Supplementary Note: Sequential edits to an antibody Fv against a cyanobacterial DUF4277 domain-containing protein

The target is a DUF4277 domain-containing protein from Cyanophyceae; the sequence shown may be one domain of it. The binder is an antibody Fv.

Target sequence: MAHLPQQIISERIDDVVLLLEVMKKMGLPEILNQYLPRHWKQEGLDWGWVACIWLSYIISQGDHRKVRVREWVEQRHYTIEQVCGIKIRETDFTDDRLGILLKRLSKPETWK

Starting binder, VH and VL: VH: EVKLVESGGDLVKPGGSLKLSCAASGFTFSSYGMSWVRQTPDKRLEWVATINPDGSKKYYPDSVKGRFTISRDNAKNTLYLQIDSLKSEDTAIYFCARDDYNGVMAYWGQGTSVTVSS VL: DIVMTQSPATLSVTPGDRVSLSCRASQTVDVYLHWYQQKSHESPRLLIKFIDTLQSGIPSRFSGSGSGSDFTLSINSVEPEDVGVYYCQNIYTPPATFGGGTKLEIK

Computed backbone of the complex, before any changes:
């Protein structure tokens, strides 16, 4: 028996796989990106994936407070990356990043 | 503690060149964009360059494009600004600042002074 | 280029006064509007980011408001240590631009 994986990652998977697969199949990240273009200095995830992962947190945990989203994502880091085919940077779910998203989503001109 | 220290400011003649440095510590330098902002004698602030974390993207206003070159050495935790064809309007205090993704500059150095005089 | 116009250029106040500093952009800057304070012989210090989010460590007497192209920095009870120049900054589209500053001084 060969051994040992170099690293075993064990994560809580709540309903995150189902939620993210549904959003991916809908093309929701791509649709949101059309209304939420990247800032010219932005690094990391497009706003569509930030929004979809945050929405998955809200649905799964019943809590929309941005303070806890980063911890939730960290606990499910590997699972989210594998399901979505993306790479999550340490700074993609900071309070600042989420605050920008909220402010942009609340503006009427975003939805024209 | 995030710390940024600029150096290399000097008195130079018009047409000359200068290379400014900014030594960074207290954070993972290669994870952050960096910017240079200058303050002219009349106290106006002007953004002059931005570089992304891996150095693959560089941004300049038209006022300095072609004369200024931003660069970084992530192995040495150092940011650079090469200033060529110096003009009197380049006289300013030059600050480096950490550029937190969408251009939030929460951390600034103390500045280095450049004077262009005949 | 988005031009940032600050007014007044100088504001003389008494400690305890409530003051408001104006910043107007020549076109919308969305949410990408920041405020900095610069005291004499110091580098700029970030006060407020993204219109109204107070930076960590900044006293709660500072607040930001506004939308689109018209923004306000408010200090609800000025203290002597607030003397300095206040700059707004647009980073919505390149080039990033600063306002000309408002100098706050004590009578």
């Amino acid at each position: 028996m060969a051994h040992l994986p170099q690293q075993i990652i064990s994560e809580r998977i709540d309903d995150v796989v189902l939620l993210l697969e549904v959003m991916k199949k809908m093309g929701l990240p791509e649709i949101l990106n059309q209304y939420l273009p990247r800032h010219w200095k932005q690094e990391g995830l497009d706003w569509g994936w930030v929004a979809c992962i945050w929405l998955s947190y809200i649905i799964s945990q019943g809590d929309h407070r941005k303070v806890r989203v980063r911890e939730w994502v960290e606990q499910r880091h590997y699972t989210i990356e594998q399901v979505c085919g993306i790479k999550i940077r340490e700074t993609d779910f900071t309070d600042d990043r989420l605050g920008i998203l909220l402010k942009r989503l609340s503006k009427p001109e975003t939805w024209k | 503690e995030v710390k940024l220290v600029e150096s290399g400011g000097d008195l130079v003649k018009p047409g000359g060149s200068l290379k400014l440095s900014c030594a960074a510590s207290g954070f993972t330098f290669s994870s952050y964009g960096m910017s240079w902002v200058r303050q002219t004698p009349d106290k106006r602030l002007e953004w002059v360059a931005t570089i992304n974390p891996d150095g693959s993207k560089k941004y300049y206003p038209d006022s300095v494009k072609g004369r200024f070159t931003i660069s970084r050495d992530n192995a040495k935790n150092t940011l650079y600004l090469q200033i060529d064809s110096l003009k009197s309007e380049d006289t300013a205090i030059y600050f480096c600042a950490r550029d937190d993704y969408n251009g939030v500059m929460a951390y600034w150095g103390q500045g280095t002074s450049v004077t262009v005089s005949s | 280029d988005i031009v940032m116009t600050q007014s007044p250029a100088t504001l003389s106040v008494t400690p305890g006064d409530r003051v408001s500093l104006s910043c107007r952009a020549s076109q919308t800057v969305d949410v990408y509007l920041h405020w900095y304070q610069q005291k004499s012989h110091e580098s700029p210090r970030l006060l407020i980011k993204f219109i109204d989010t107070l930076q960590s460590g900044i006293p709660s007497r500072f607040s930001g408001s506004g939308s689109g192209s018209d923004f306000t920095l408010s200090i609800n009870s000025v203290e002597p240590e607030d003397v300095g120049v206040y700059y707004c900054q647009n980073i919505y589209t390149p080039p990033a631009t600063f306002g000309g500053g408002t100098k706050l001084e004590i009578k």

Both the structures and the binding outcomes described here are computed by a prediction model, not measured in a laboratory. Binder residues carry the prefix H: (heavy) or L: (light); target residues carry none. Numbering runs sequentially along each chain as shown.

The starting antibody sits on a loop containing H39, W40, K41 and E43, and on a helix containing D96, I100, K103 and R104. The helix side is rich in positive charge. L:D30 forms salt bridges with R104 and K107, L:D52 with K103, and H:D99 with K41, while L:K49 pairs with D96. H:W47, H:Y59 and L:P94 pack against W40. Each candidate below is compared with the reference, meaning the best design so far.

Candidate 1. The edits are H:Y59→V/L:Y32→N. In the reference, H:Y59 (CDR-H2) packs on W40 and its side chain hydrogen-bonds to that residue's backbone; L:Y32 (CDR-L1) packs on H39. The candidate is a poorer predicted binder, and the reference stands. The model places neither new side chain with confidence. Both edits remove an aromatic ring, which may weaken packing, but their effects cannot be separated.

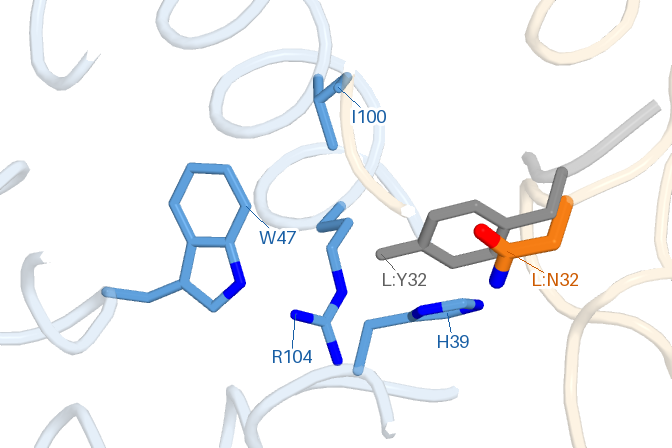
Close-up of L:Y32→N near H39, W47, I100 and R104, with the old side chain gray, the new one orange and target residues blue. In every panel, a dashed line is a polar contact in that particular model; only those that persist from model to model count as bonds in the text.

Candidate 2. The edits are H:D100→E/H:Y101→D, both in CDR-H3. H:D100 has no steady target contact, whereas H:Y101 packs on E43 and T91. The modelled interface improves, and this candidate becomes the reference. H:E100 still touches nothing steadily, but H:D101 packs on R97 and forms a salt bridge with it. The new charge pairing is a plausible reason for the gain.

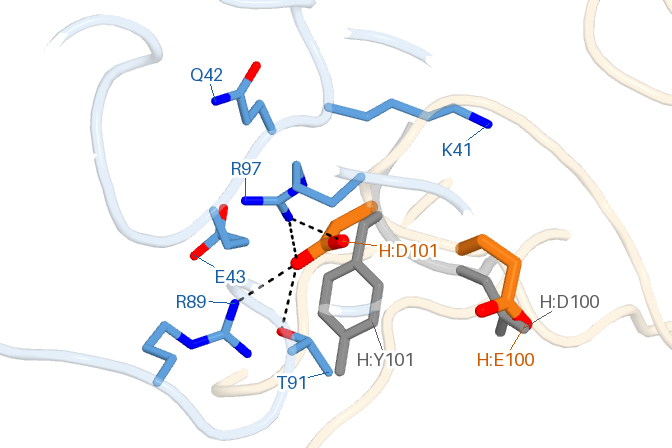
Close-up of H:Y101→D and H:D100→E near K41, Q42, E43, R89, T91 and R97.

Candidate 3. The edits are L:D30→E/L:Y32→V, both in CDR-L1. L:D30 forms salt bridges with R104 and K107, and L:Y32 packs on H39. The predicted effect is strongly negative, so the reference is kept. L:E30 holds R104 but loses K107, and L:V32 still reaches H39. H:Y59 also loses its hydrogen bond to W40. The lost charge pairing may contribute, though the pair of edits hides each one's share.

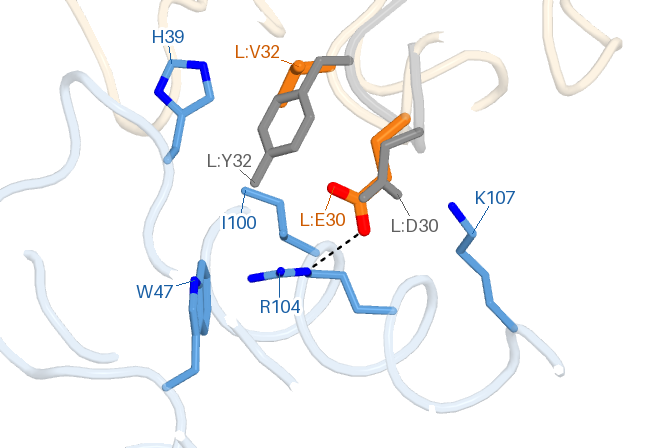
Close-up of L:D30→E and L:Y32→V near H39, W47, I100, R104 and K107.

Candidate 4. The edits are H:N102→R/L:Y92→F. H:N102 (CDR-H3) packs on I100; L:Y92 (CDR-L3) hydrogen-bonds to W40 through its own backbone. This is a far poorer predicted binder, and the reference stays. H:R102 packs on H39, Q42, R97 and I100, while L:F92 keeps its backbone bond. Arginine gains contacts but lies close to R97, and repulsion between like charges probably outweighs them.

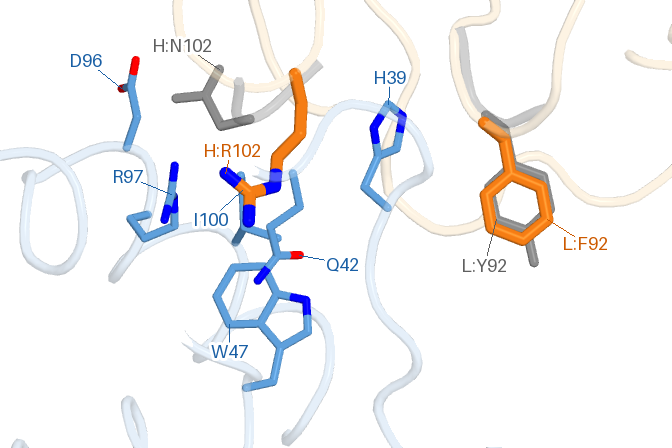
Close-up of H:N102→R and L:Y92→F near H39, Q42, W47, D96, R97 and I100.

Candidate 5. The edits are H:G103→F/L:Y32→W. H:G103 (CDR-H3) has no steady contact, and L:Y32 packs on H39. Together the edits are computed to be unfavorable, and neither is carried forward. H:F103 packs on W40 and K41, and L:W32 on H39, I100 and R104. Meanwhile H:Y59 loses its hydrogen bond to W40 and H:N102 its packing on I100. The added bulk may disturb these neighbors.

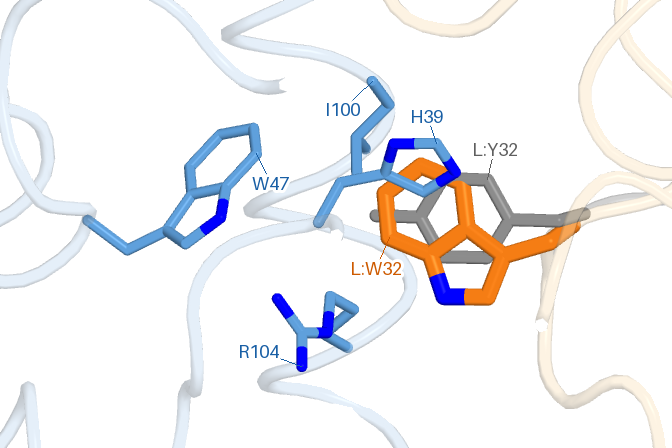
Close-up of L:Y32→W near H39, W47, I100 and R104.

Candidate 6. The edits are H:T50→L/L:D30→V. H:T50 (CDR-H2) packs on K41, and L:D30 forms salt bridges with R104 and K107. The modelled interface deteriorates, leaving the reference in place. H:L50 packs on both W40 and K41, but L:V30 makes no steady contact, and H:Y59 again loses its hydrogen bond to W40. A neutral side chain cannot pair with R104 and K107, which is a likely part of the cost.

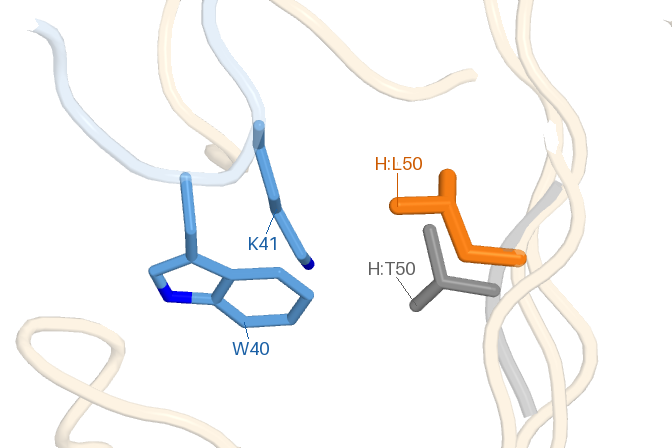
Close-up of H:T50→L near W40 and K41.

Candidate 7. The edits are L:I91→L/L:P94→V, both in CDR-L3. L:I91 hydrogen-bonds through its backbone to H39 and W40 and packs on K41; L:P94 packs on W40. The prediction is essentially unchanged, and the reference is retained. L:L91 keeps the backbone bonds and adds packing on W40, where L:V94 also stays. Swapping one nonpolar side chain for another appears to be tolerated here.

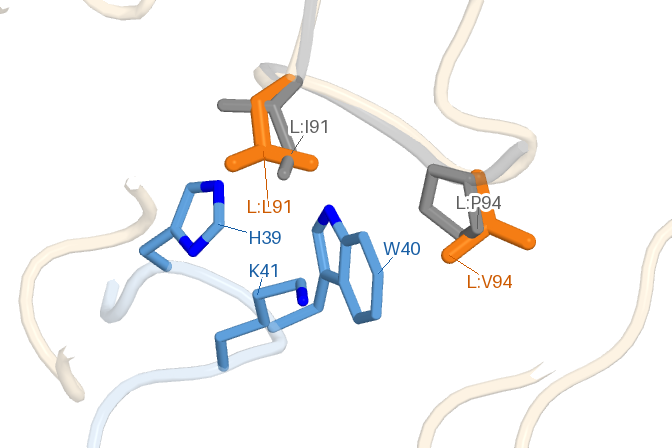
Close-up of L:I91→L and L:P94→V near H39, W40 and K41.

Candidate 8. The edits are H:N102→D/L:I91→L. H:N102 packs on I100, and L:I91 makes the contacts described for candidate 7. This is a better predicted binder and becomes the reference. H:D102 forms a salt bridge with R97, packs on H39 and Q42, and makes a backbone hydrogen bond to H39. H:D101 gives up its own salt bridge with R97 and now lies near D96, a like charge. The acid at 102 probably suits R97, although L:L91 may also contribute.

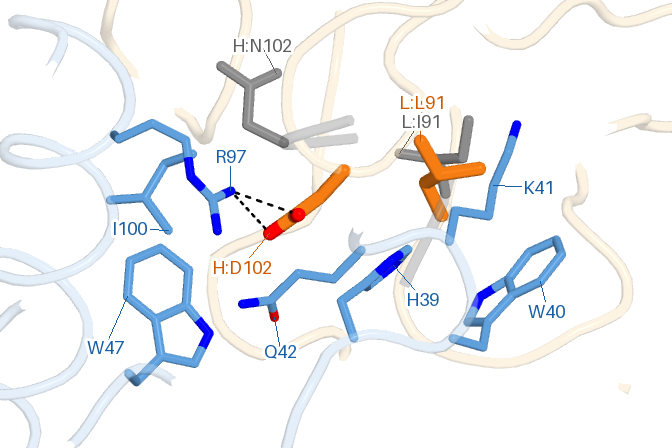
Close-up of H:N102→D and L:I91→L near H39, W40, K41, Q42, W47, R97 and I100.

Candidate 9. The edits are H:D101→E/L:F50→W. H:D101 sits near D96 without a favorable contact, and L:F50 (CDR-L2) packs on I100. The outcome is level with the reference, which stays. H:E101 forms a salt bridge with R97 but also packs on D96; L:W50 packs on D96, I100 and K103. The extra contacts bring no predicted gain, and the model does not show why.

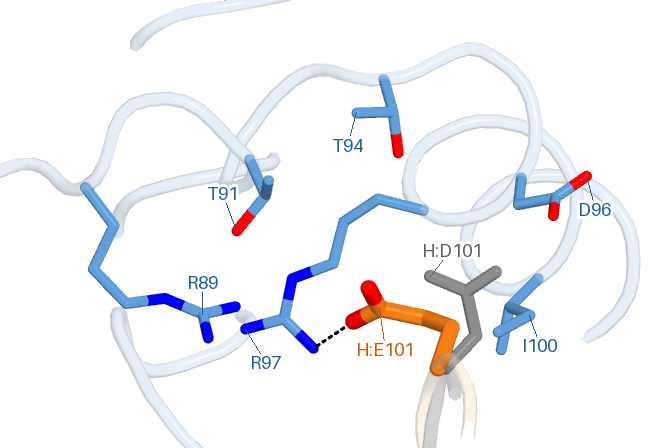
Close-up of H:D101→E near R89, T91, T94, D96, R97 and I100.

Candidate 10. The edits are L:Y32→L/L:Y92→H. L:Y32 packs on H39, and L:Y92 makes its backbone hydrogen bond to W40. The predicted effect is strongly negative, and the reference holds. L:L32 still packs on H39, but L:H92 has only marginal contact with H39 and W40. H:D101 gains salt bridges with R89 and R97 that do not rescue the design. Losing the bond to W40 is one likely cause.

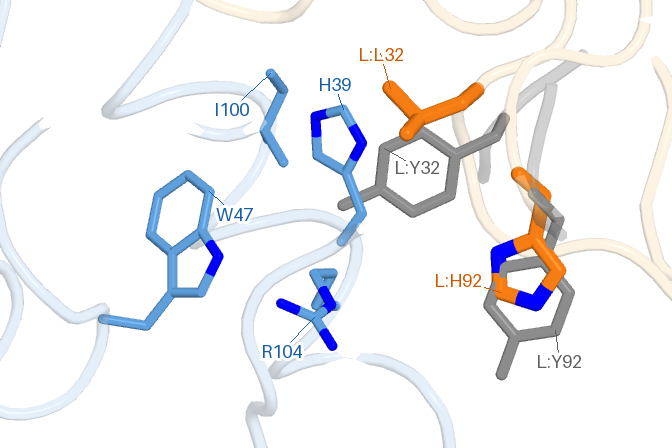
Close-up of L:Y32→L and L:Y92→H near H39, W47, I100 and R104.

Candidate 11. The edits are H:Y59→W/L:F50→I. H:Y59 packs on W40 and hydrogen-bonds to its backbone; L:F50 packs on I100. The candidate is a poorer predicted binder and is set aside. H:W59 keeps the packing but not the hydrogen bond, while L:I50 packs on I100 and K103 and adds a backbone bond to K103. The missing bond at W40 may explain the result.

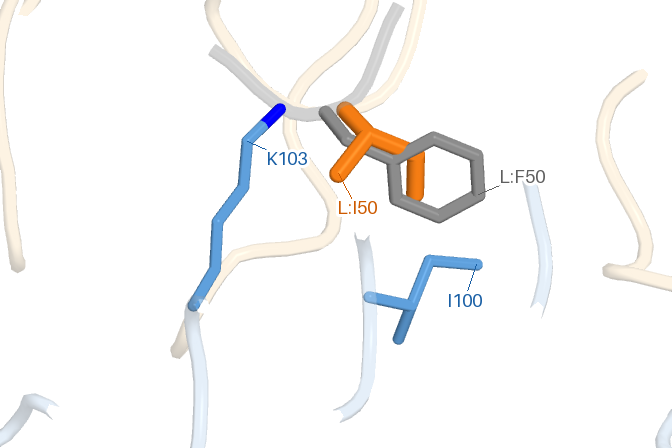
Close-up of L:F50→I near I100 and K103.

Candidate 12. The edits are H:G103→S/L:Y32→H. H:G103 hydrogen-bonds through its backbone to K41, and L:Y32 packs on H39. The pair is computed to be unfavorable, so the reference remains. Both direct contacts survive. Elsewhere, H:D102 shifts from H39 to E43, another acid, and H:T50 loses a hydrogen bond to K41. That rearrangement may matter, but the contacts do not settle it.

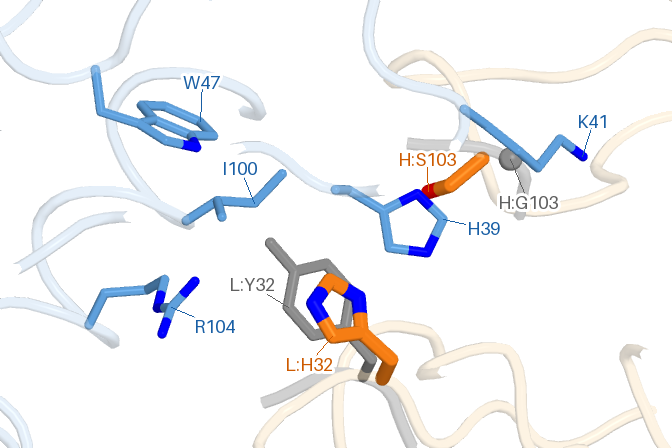
Close-up of L:Y32→H and H:G103→S near H39, K41, W47, I100 and R104.

Candidate 13. The edits are H:Y59→F/L:Y92→S. H:Y59 packs on W40 and hydrogen-bonds to its backbone; L:Y92 makes a backbone hydrogen bond to W40. The modelled interface deteriorates, and neither edit is kept. H:F59 retains the packing but, lacking a hydroxyl, not the hydrogen bond. L:S92 makes only slight contact with H39 and W40. Weaker hydrogen bonding to W40 is a reasonable inference.

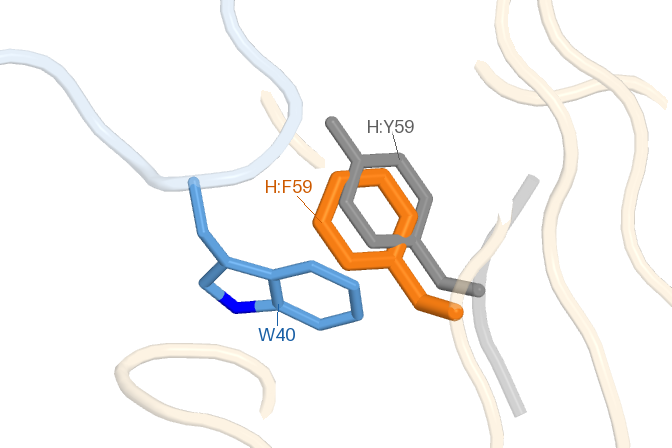
Close-up of H:Y59→F near W40.

Candidate 14. The edits are L:V31→Q/L:Y32→H, both in CDR-L1. L:V31 packs on K103 and R104, and L:Y32 on H39. This is a far poorer predicted binder, and the reference is unchanged. L:Q31 packs on K107 instead, while L:H32 stays on H39. H:D102 also loses its salt bridge with R97, which probably accounts for part of the drop.

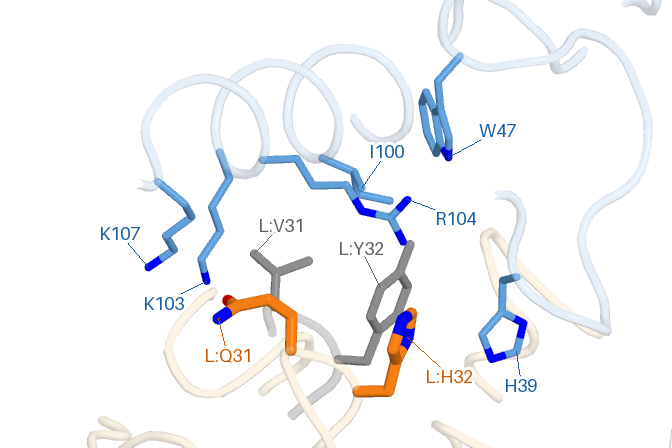
Close-up of L:V31→Q and L:Y32→H near H39, W47, I100, K103, R104 and K107.

Candidate 15. The edits are L:Y32→F/L:L91→T. L:Y32 packs on H39, and L:L91 makes backbone hydrogen bonds to H39 and W40. The predicted effect is strongly negative; the reference stays. L:F32 packs on H39 and R104, and L:T91 keeps both backbone bonds. The contacts leave so large a drop mostly unexplained, though threonine is smaller and more polar than leucine.

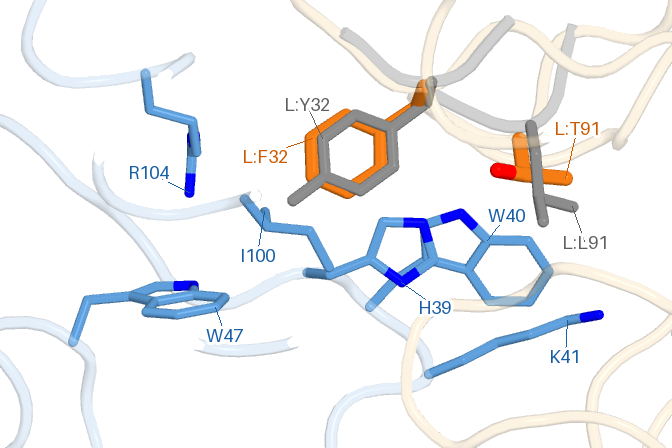
Close-up of L:Y32→F and L:L91→T near H39, W40, K41, W47, I100 and R104.

Candidate 16. The edits are H:G103→F/L:T93→K. H:G103 makes a backbone hydrogen bond to K41, and L:T93 (CDR-L3) has only marginal contact with W40. The modelled interface improves, and this candidate becomes the reference. H:F103 now packs on H39, Q42, W47, R97 and I100, unlike in candidate 5, where it lay on W40 and K41. H:N52 and H:K57 also engage E43, while H:T50 lets go of K41. The broad aromatic packing is a likely reason; L:K93 gains no clear contact.

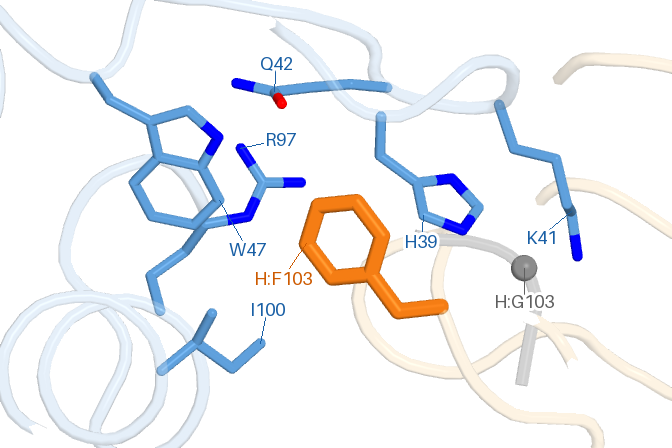
Close-up of H:G103→F near H39, K41, Q42, W47, R97 and I100.

Candidate 17. The edits are L:D30→Y/L:F50→K. L:D30 forms salt bridges with R104 and K107; L:F50 packs on D96 and I100 and makes a backbone hydrogen bond to K103. The candidate is a poorer predicted binder, and the reference holds. L:Y30 packs on E109 instead, and L:K50 packs on I100 and K103. Losing an acid and adding a lysine beside basic residues probably hurts.

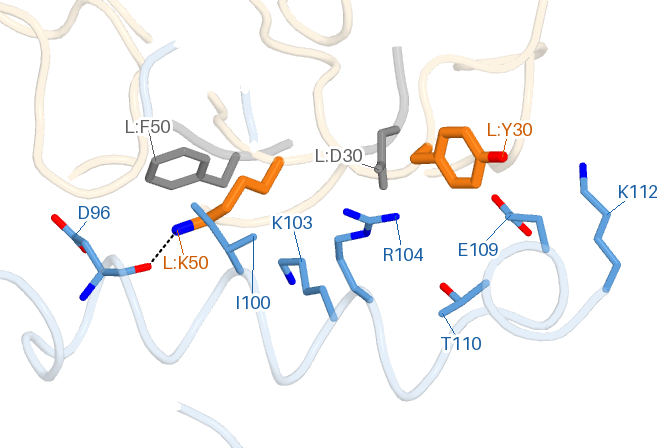
Close-up of L:F50→K and L:D30→Y near D96, I100, K103, R104, E109, T110 and K112.

The best design overall is candidate 16, which is a far better predicted binder than the starting antibody.

Final binder, VH and VL: VH: EVKLVESGGDLVKPGGSLKLSCAASGFTFSSYGMSWVRQTPDKRLEWVATINPDGSKKYYPDSVKGRFTISRDNAKNTLYLQIDSLKSEDTAIYFCARDEDDFVMAYWGQGTSVTVSS VL: DIVMTQSPATLSVTPGDRVSLSCRASQTVDVYLHWYQQKSHESPRLLIKFIDTLQSGIPSRFSGSGSGSDFTLSINSVEPEDVGVYYCQNLYKPPATFGGGTKLEIK

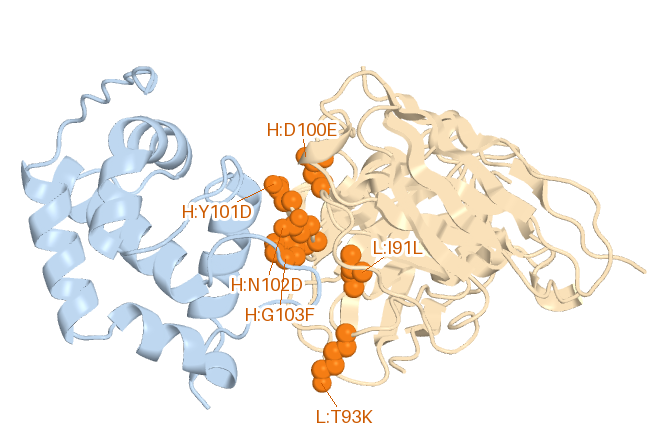
The whole final complex, with the target pale blue, the binder pale orange and the side chains that differ from the start shown as orange spheres.

What this target wants from a binder. The predictions favor acids facing its basic residues. In the final model H:D102 pairs with R89 and R97, H:D99 with K41, L:D30 with R104 and K107, and L:D52 with K103. Arginine at H:102 fares far worse, and glutamate, valine and tyrosine at L:30 all appear in poorer candidates, though always beside a second edit. At H:101, aspartate and glutamate are not clearly distinguished.

Around W40, the predictions favor keeping H:Y59, which offers both a ring and a hydrogen bond; valine, tryptophan and phenylalanine all accompany losses. A large aromatic at H:103 looks useful when it can settle among H39, W47 and I100, but its benefit depends on the surrounding sequence. At L:91, isoleucine and leucine both seem acceptable, while threonine accompanies a large loss. L:Y92 and L:Y32 are best left alone: every candidate that changes either one ranks lower, although no edit there was tested singly and the contacts do not fully explain why. At L:50, a nonpolar or aromatic side chain suits I100 better on paper than lysine, though isoleucine also came with a loss. The main things to avoid are positive charge near R97 or K103, and edits that cost hydrogen bonds to W40.